Side-chain changes in a nanobody designed against an HTH cro/C1-type domain-containing protein

A helix-borne phenylalanine, ringed in the model by aromatic and aliphatic binder side chains, marks this site on the target, an HTH cro/C1-type domain-containing protein. The binder is a nanobody (VHH). All structures and binding effects described here are computed predictions, and none comes from a laboratory measurement.

Target sequence: MKKNLKIQNNIRRLRFFADEMTQQELAFKAGISRQTVIAMEAGKYSPSLELAFRIAEVFKVDITEVFSYKKI

Starting nanobody: QVQLVESGGGMVQPGGSLRLSCAASGFTFDNYWMSWVRRAPGKGPEWVSTIDARSGRAYYADSVKGRFTISRDNAKNTLYLQMNSLKPEDTALYYCARDDRDDNRPLAYDYWGQGTQVTVSS

A model of the two together, with the target as the first chain:
């Protein structure tokens, strides 16, 4: 089944540049499960707006550096 | 079509400085993270620096930290690399690279420029 992704994310890239932060560490800092982080990186979970801002704050970047809509 | 054109390379003595520029066209520049990658003679590509699209957050390879500064001017669609305290080991062809937004690997690029040569020798 072709997935219909509306939100693209940079979480794996941001973790790499944040001293190779693990998915578990991001989950702890954002107050969510590790499995939720895994699902977000794979495009299988769309975060709430509040969660999206918490993730951006963890990385200290604008939310648009973490999430964007994919353009054709 | 996507185009990236580097300039500003040249020959300098050790300890010198150069400022590289990369003119971007054919895409929405401020939607993309941008990187500098270099290739020394006989070696594969080496990541130098990356800057995010809009926040100004910059990242550097350990070999250049404290000596190089990446920046961008989104109004001019231009990426920069200020290189100070240059060493002979910085001699390389320097490429401007656009980060591939569709690839979830870090340091993945979908377009490159032609490169600009930097030579550091006595």
């Amino acid at each position: 089944m072709k997935k219909n992704l509306k939100i693209q994310n940079n979480i794996r890239r941001l973790r790499f540049f944040a001293d190779e932060m693990t998915q578990q560490e991001l989950a702890f800092k954002a107050g969510i499960s590790r499995q939720t982080v895994i699902a977000m990186e794979a495009g299988k979970y769309s975060p709430s707006l509040e969660l999206a801002f918490r993730i951006a704050e963890v990385f200290k970047v604008d939310i648009t550096e973490v999430f964007s809509y994919k353009k054709i | 079509q996507v185009q990236l054109v580097e300039s500003g390379g040249g020959m300098v003595q050790p300890g010198g400085s150069l400022r590289l520029s990369c003119a971007a066209s054919g895409f929405t520049f401020d939607n993309y993270w941008m990187s500098w990658v270099r290739r020394a003679p006989g070696k594969g590509p080496e990541w130098v620096s990356t800057i995010d699209a809009r926040s100004g957050r910059a990242y550097y390879a350990d070999s250049v930290k404290g000596r190089f500064t990446i920046s961008r001017d989104n109004a001019k669609n231009t990426l920069y690399l200020q290189m100070n305290s240059l060493k002979p080991e910085d001699t390389a062809l320097y490429y401007c690279a656009r980060d591939d937004r569709d690839d979830n690997r870090p340091l993945a690029y979908d377009y490159w420029g032609q490169g600009t040569q930097v030579t550091v020798s006595s």

Residues are numbered sequentially along each chain, without an antibody numbering scheme. At the start, target Phe17 touches binder Trp33, Trp47, Thr50, Tyr59 and Leu107. The binder's CDR2 loop lies against target Val61 and Glu65, while CDR3 reaches target Gln8, Arg12, Arg13, Phe16, Ser68 and Lys70. Every change is made in the binder, and each mutant is compared with the baseline, the best design up to that point.

(1) p.Ala53Tyr + p.Asn104Tyr comes out about level with the starting design in the prediction. In CDR2, Tyr53 keeps the backbone hydrogen bond to target Glu65, adds hydrogen bonds to target Asn10 and Ser68, and rests against Thr64 and Glu65. However, binder Trp33, Arg54 and Ser55 lose hydrogen bonds to Glu65, which may cancel the gain. Tyr104 in CDR3 only grazes target Arg12. Neither change is kept.

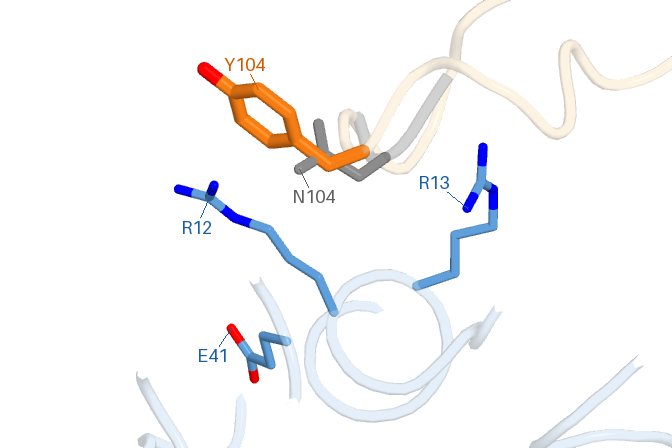
Binder change p.Asn104Tyr near target Arg12, Arg13 and Glu41, with the old side chain gray, the new one orange and target residues blue. These views use one predicted model apiece and draw its polar contacts as dashes; the discussion ignores those that don't recur across predictions.

(2) With p.Asp100Asn + p.Asn104Pro, the mutant comes out ahead in the prediction. Both CDR3 positions keep similar roles: residue 100 bonds to target Arg13 through its backbone, and residue 104 stays at the fringe near target Arg12. Binder Trp33 gains contact with target Asn10. These small differences do not clearly explain the result. Proline may restrict the loop's motion, or removing a charge may ease repulsion in an aspartate-rich stretch, but the effects cannot be separated. Both changes enter the baseline.

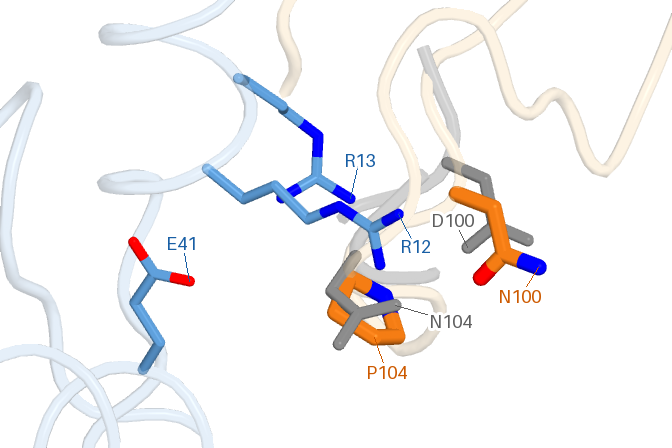
Changes p.Asp100Asn + p.Asn104Pro beside target Arg12, Arg13 and Glu41.

(3) p.Arg101Gly + p.Pro104Ser falls far behind in the prediction. In the baseline, binder Arg101 leans on target Gln8 and bonds to the backbone of target Tyr69, while Pro104 skims target Arg12 and Arg13. The mutant cannot be placed reliably on the target, so its contacts are unknown. Adding glycine and removing proline both free the backbone, and a looser CDR3 is one plausible cause. The baseline stands.

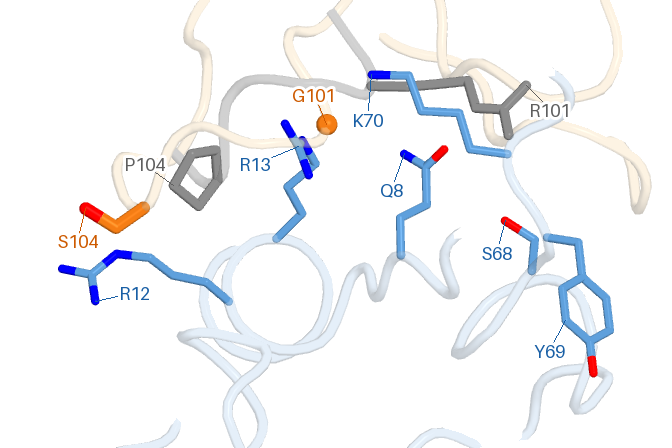
Changes p.Arg101Gly + p.Pro104Ser with target Gln8, Arg12, Arg13, Ser68, Tyr69 and Lys70.

(4) The single change p.Pro106Tyr comes out far behind in the prediction. Binder Pro106 in CDR3 sits against target Arg12 and Phe16, and with tyrosine there the model finds no dependable arrangement of the complex. The larger ring may not fit where the compact proline does, and the loop also loses a backbone constraint. Proline is retained.

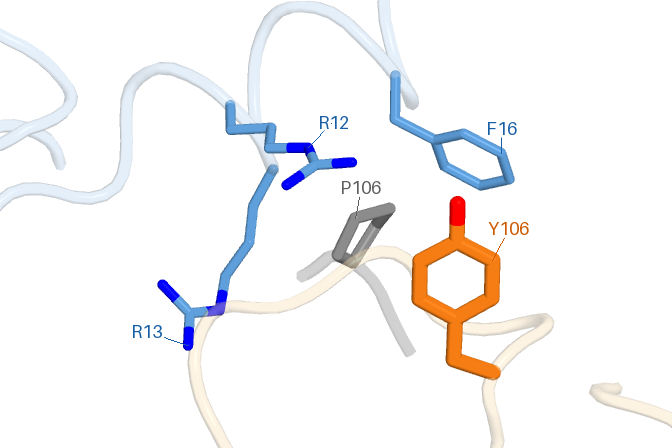
Change p.Pro106Tyr laid onto the earlier design's pose, with target Arg12, Arg13 and Phe16.

(5) p.Asp52Leu + p.Arg57Lys comes out far ahead in the prediction. Binder Asp52 holds a negative charge close to that of target Glu65. Leucine removes this pairing, stays against Glu65 and also reaches the nonpolar target Val61. Nearby in CDR2, Lys57 preserves the arginine's contact with Val61 and adds a hydrogen bond to the backbone of target Phe59. CDR3 gains a bond from Asp102 to target Gln8 but gives up some contact with target Arg12 and Arg13. Trading repulsion for hydrophobic packing is a likely explanation, although this mutant isolates neither change. Both are carried forward.

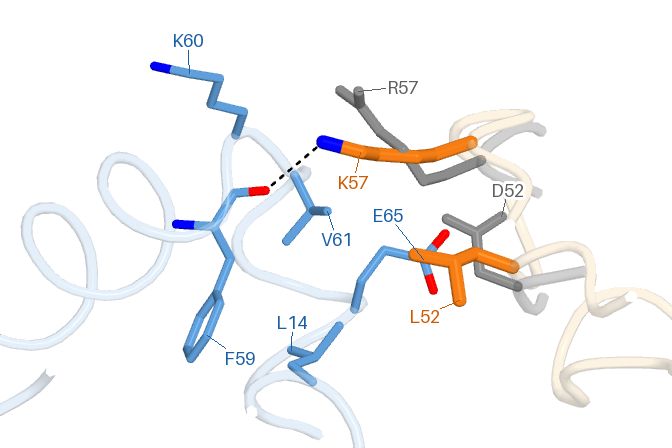
Changes p.Asp52Leu + p.Arg57Lys among target Leu14, Phe59, Lys60, Val61 and Glu65.

(6) The prediction puts p.Leu52Thr + p.Asp99Asn far behind the new baseline. The shorter, more polar Thr52 no longer reaches target Val61 and hardly meets Glu65. In CDR3, neutral Asn99 cannot maintain the salt bridge between Asp99 and target Arg13, and only marginal contact remains. Either loss could matter, as could weakening both loops at once. The pair is discarded.

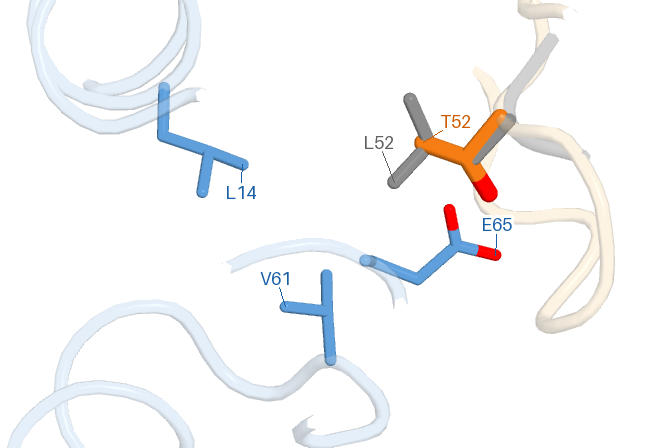
Change p.Leu52Thr near target Leu14, Val61 and Glu65.

(7) p.Asp102Ile + p.Leu107Arg also finishes far behind in the prediction. Binder Asp102 forms a salt bridge with target Lys70 and a hydrogen bond with target Gln8, neither of which an isoleucine side chain can supply. Binder Leu107 lies on target Phe16 and Phe17, whereas arginine finds no lasting contact. The mutant thus offers a nonpolar group to a polar patch and a charge to an aromatic one. Both mismatches probably contribute, and neither change is kept.

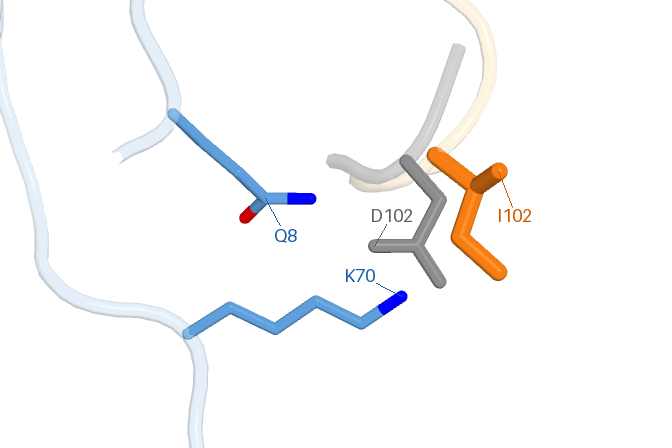
Change p.Asp102Ile beside target Gln8 and Lys70.

(8) For p.Arg54Lys, the predicted result is roughly a tie. This CDR2 residue bonds to target Glu65 through its backbone, which lysine does as readily as arginine, and the positive charge is conserved. Binder Ser55 loses its packing against Glu65 at no evident cost. The baseline keeps Arg54.

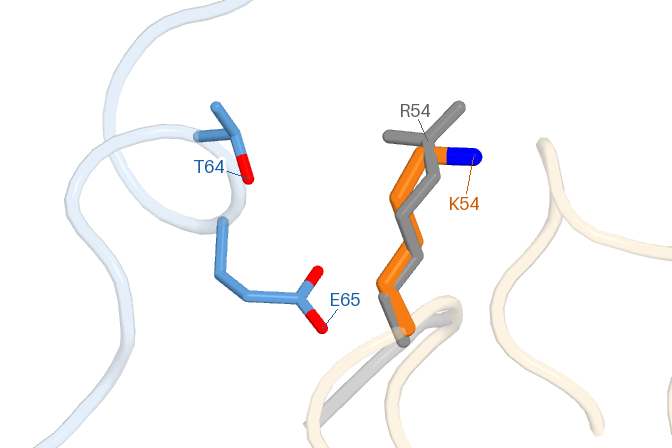
Change p.Arg54Lys beside target Thr64 and Glu65.

(9) p.Tyr59Val comes out behind in the prediction. Both the old and the new CDR2 side chain touch target Phe17, so no contact disappears outright. A small branched valine probably covers less of the phenylalanine ring than an aromatic tyrosine does. Tyr59 stays.

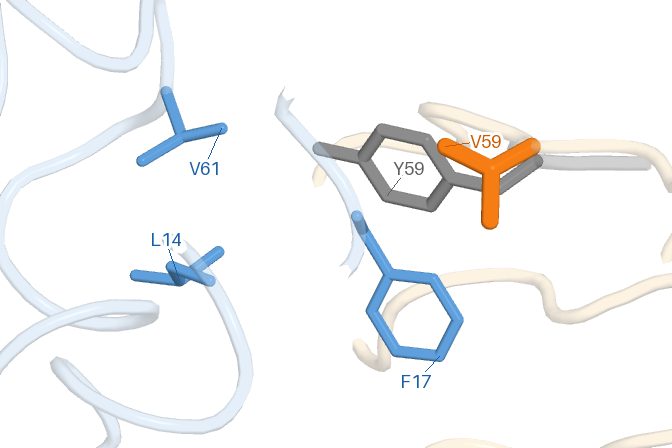
Change p.Tyr59Val with target Leu14, Phe17 and Val61.

(10) The mutant p.Gly56Asp comes out ahead in the prediction. Neither glycine nor aspartate at this CDR2 position touches the target consistently, and neighbouring binder Ser55 loses its hydrogen bond and packing with target Glu65. The contacts do not explain the gain, though an effect on the shape of the loop is possible. Asp56 joins the baseline.

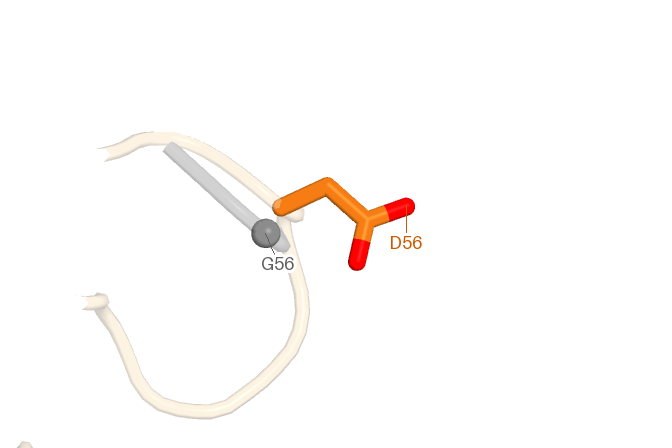
Change p.Gly56Asp, with no target residue near enough to be drawn.

(11) p.Lys57Tyr + p.Leu107Phe ends up behind in the prediction. Each aromatic replacement keeps its predecessor's target partners, Val61 for residue 57 and Phe16 and Phe17 for residue 107. Elsewhere, CDR3 gains hydrogen bonds to target Arg13 and Ser68, but binder Thr50 leaves Phe17 and binder Asp102 loses its bond to target Gln8. The bulkier rings may displace their neighbours, although neither can be singled out. The baseline is unchanged.

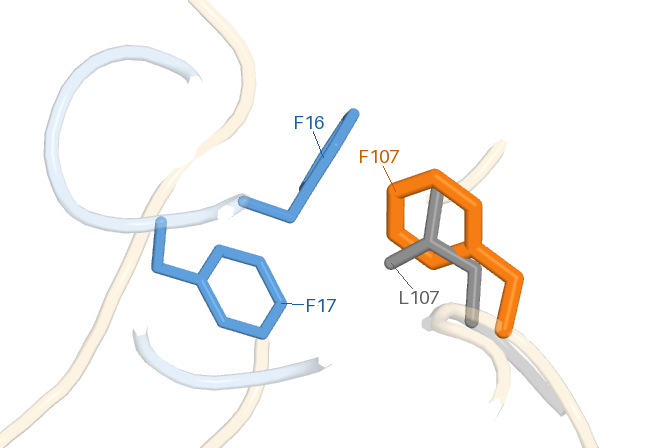
Change p.Leu107Phe against target Phe16 and Phe17.

(12) In the prediction, p.Asp99Asn + p.Arg105Tyr comes out behind. Asn99 again forfeits the salt bridge to target Arg13, while CDR3 residue 105 only brushes target Arg12 and Arg13 as either arginine or tyrosine. New hydrogen bonds from binder Asn100 to Arg13 and from binder Arg101 to target Gln8 do not appear to compensate. The lost charge pair is the more visible explanation, but it is not tested alone. Both changes are dropped.

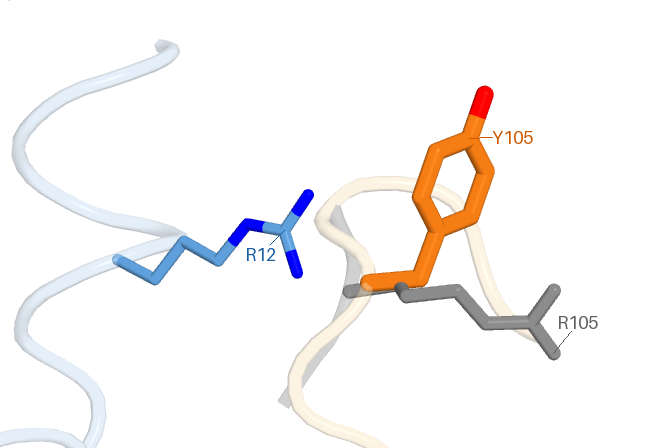
Change p.Arg105Tyr near target Arg12.

(13) p.Ser55Asp + p.Tyr59Val lands behind the baseline in the prediction. Where binder Ser55 scarcely meets target Glu65, Asp55 presses against it, bonds to it through the binder backbone and also bonds to the backbone of target Asp62. This brings like charges together, however. Val59 still touches target Phe17, and binder Lys57 regains its bond to the backbone of target Phe59. Since p.Tyr59Val alone falls behind in mutant 9, it may account for the result, leaving the effect of Asp55 uncertain. Neither is adopted.

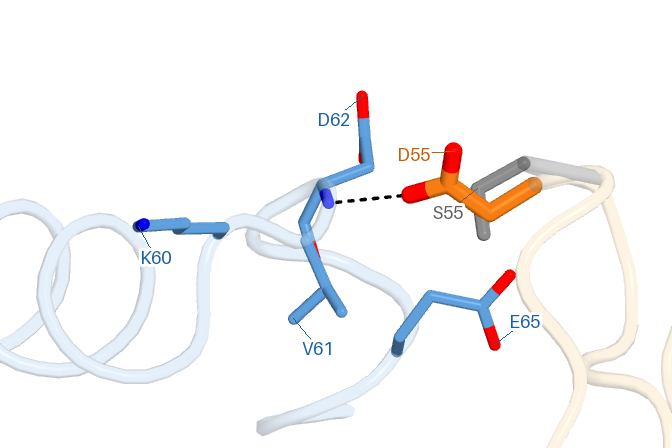
Change p.Ser55Asp with target Lys60, Val61, Asp62 and Glu65.

(14) The pair p.Arg105Lys + p.Pro106Ser comes out far behind in the prediction. Ser106 loses the proline's hold on target Phe16, and the binder shifts so that residue 105, formerly peripheral, meets that ring instead. CDR3 makes new contacts, including a salt bridge from Asp103 to target Arg12. Meanwhile, binder Asp102 loses its bonds to target Gln8 and Lys70, and binder Thr50 parts from target Phe17. Together with mutant 4, this suggests that Pro106 helps set the position of the loop. The baseline stands.

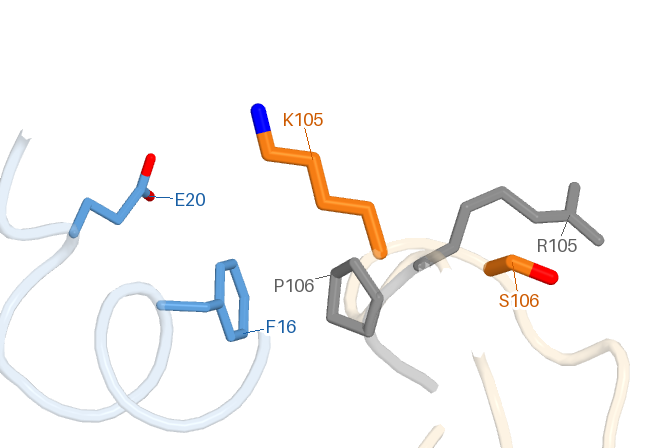
Changes p.Arg105Lys + p.Pro106Ser with target Phe16 and Glu20, the old binder laid onto the new pose.

(15) p.Pro106Ala comes out behind in the prediction. Alanine preserves contact with target Phe16, but binder Asp102 loses its hydrogen bond to target Gln8. A small nonpolar side chain seems to replace part of the proline's packing without its backbone constraint. That would fit a milder setback than in the mutants carrying bulky tyrosine or polar serine here. Pro106 remains.

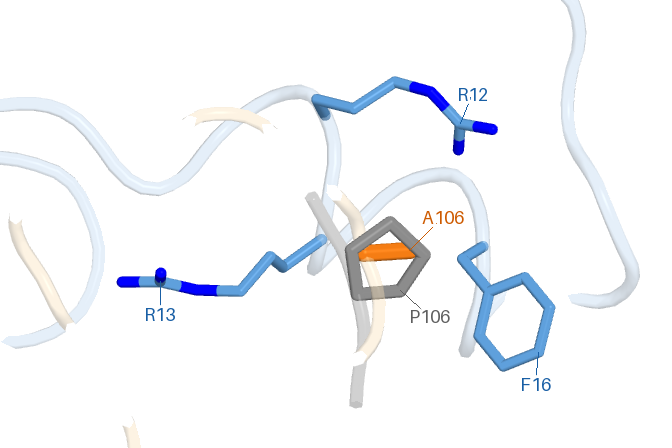
Change p.Pro106Ala near target Arg12, Arg13 and Phe16.

(16) On its own, p.Arg101Gly falls behind in the prediction. In this baseline, binder Arg101 makes only glancing contact with target Gln8, Arg13, Ser68 and Tyr69, and glycine remains marginally near Gln8 and Arg13. Such light contacts explain little, so added flexibility in CDR3 may be the cost. The setback is smaller than in mutant 3, which also removes Pro104 but starts from a different baseline. Arg101 is kept.

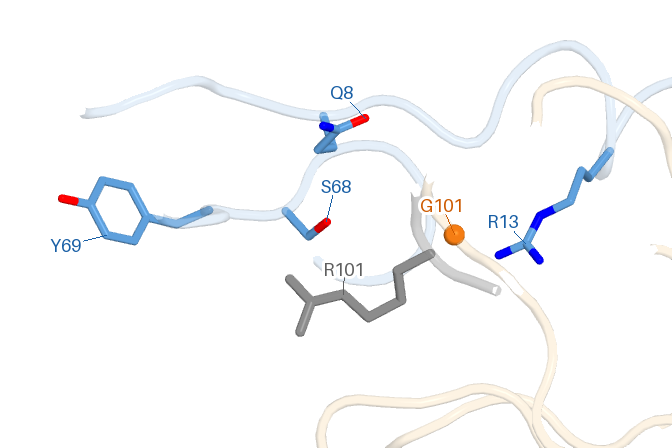
Change p.Arg101Gly with target Gln8, Arg13, Ser68 and Tyr69.

(17) p.Ala53Lys runs about even with the baseline in the prediction. Lys53 retains the backbone hydrogen bond to target Glu65, lies along that residue and adds a bond to the backbone of target Thr64. As with tyrosine in mutant 1, extra contacts here bring no clear advantage, which suggests that the shared backbone bond matters more than the side chain. Ala53 stays.

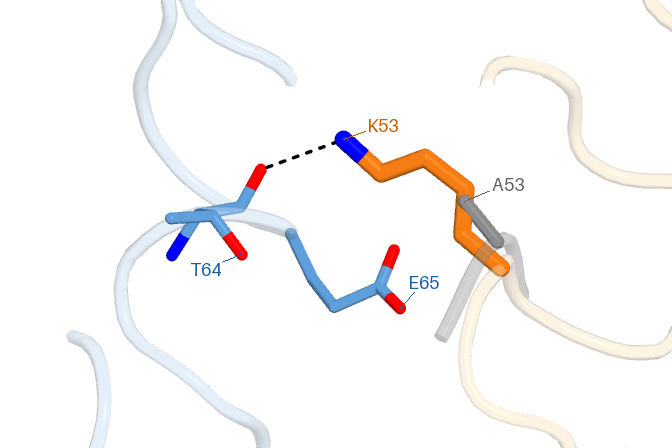
Change p.Ala53Lys beside target Thr64 and Glu65.

(18) The prediction leaves p.Leu52Asn + p.Arg101Tyr far behind. Polar Asn52 still touches target Glu65 but loses Val61, as threonine does in mutant 6. Tyr101 settles against target Arg13 and Lys70, binder Pro104 gains a backbone bond to target Arg12, and binder Asp102 loses its bond to target Gln8. The missing hydrophobic contact at residue 52 is a plausible cause, though the tyrosine may contribute. Neither change is retained.

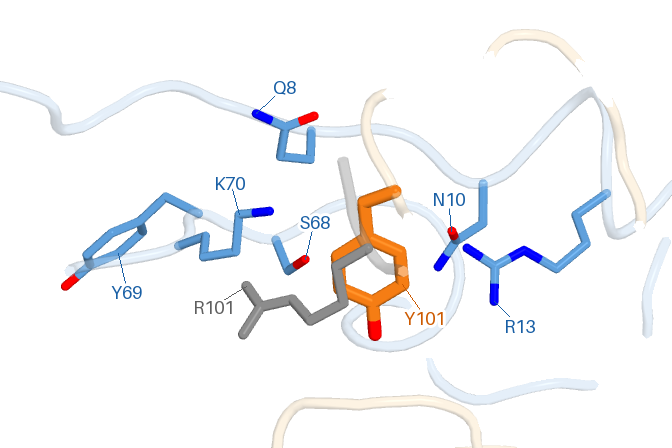
Change p.Arg101Tyr among target Gln8, Asn10, Arg13, Ser68, Tyr69 and Lys70.

(19) p.Arg54Lys + p.Lys57Arg comes out about level in the prediction. Lys54 keeps the backbone bond to target Glu65 and adds packing, while Arg57 stays on target Val61 and bonds to the backbone of target Phe59. Binder Asp56 now bonds to the backbone of target Asp62 but approaches the like-charged Glu65, and binder Asp102 loses its bond to target Gln8. Because restoring Arg57 has little apparent cost, Leu52 is the likelier source of the gain in mutant 5. The baseline is kept.

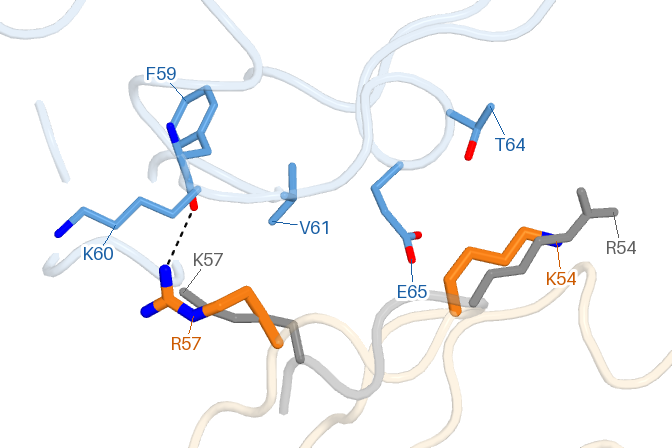
Changes p.Arg54Lys + p.Lys57Arg with target Phe59, Lys60, Val61, Thr64 and Glu65.

The best design overall is mutant 10, which carries p.Asp52Leu + p.Gly56Asp + p.Arg57Lys + p.Asp100Asn + p.Asn104Pro. It comes out far ahead of the starting nanobody in the prediction, and its interface is modelled with confidence.

Final nanobody: QVQLVESGGGMVQPGGSLRLSCAASGFTFDNYWMSWVRRAPGKGPEWVSTILARSDKAYYADSVKGRFTISRDNAKNTLYLQMNSLKPEDTALYYCARDNRDDPRPLAYDYWGQGTQVTVSS

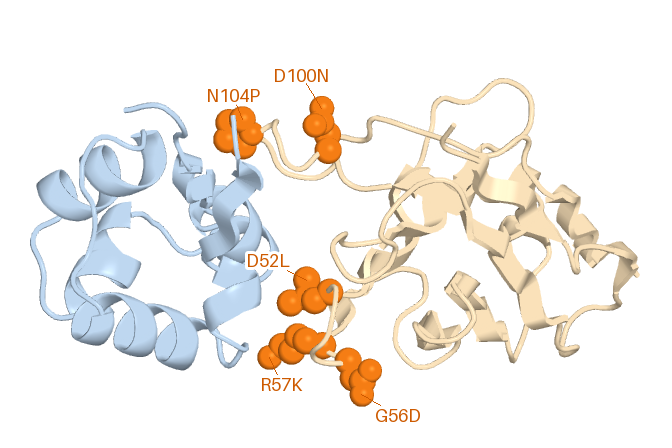
The whole final complex, with the target pale blue, the binder pale orange and the side chains that differ from the start as orange spheres.

Against this target, the predictions favor close nonpolar coverage of Phe16 and Phe17. Binder Trp33, framework Trp47, Thr50 and Tyr59 surround Phe17, Pro106 meets Phe16, and Leu107 spans both, although the first three of these are never varied. Tyrosine is preferred to valine at position 59, and proline to every alternative tried at 106. Mutants with arginine or phenylalanine at 107 fall behind, in each case alongside another change.

Beside target Val61 and Glu65, the favored residue at binder position 52 is a hydrophobic leucine rather than an acidic or small polar one. Glu65 takes its hydrogen bonds from binder Trp33 and the backbone at positions 53 and 54, where the side chains tried are tolerated, and either lysine or arginine appears to serve at 57. In CDR3, the predictions favor aspartates at 99 and 102 opposite target Arg13 and Lys70, on evidence from paired changes. Binder Asp56 and the combination of Asn100 and Pro104 are favored despite little direct contact in the final model.

The predictions argue against removing those salt bridges, introducing glycine at binder position 101, or replacing Pro106. They also give little reason to add hydrogen bonds around the edge of the site at the expense of the central packing.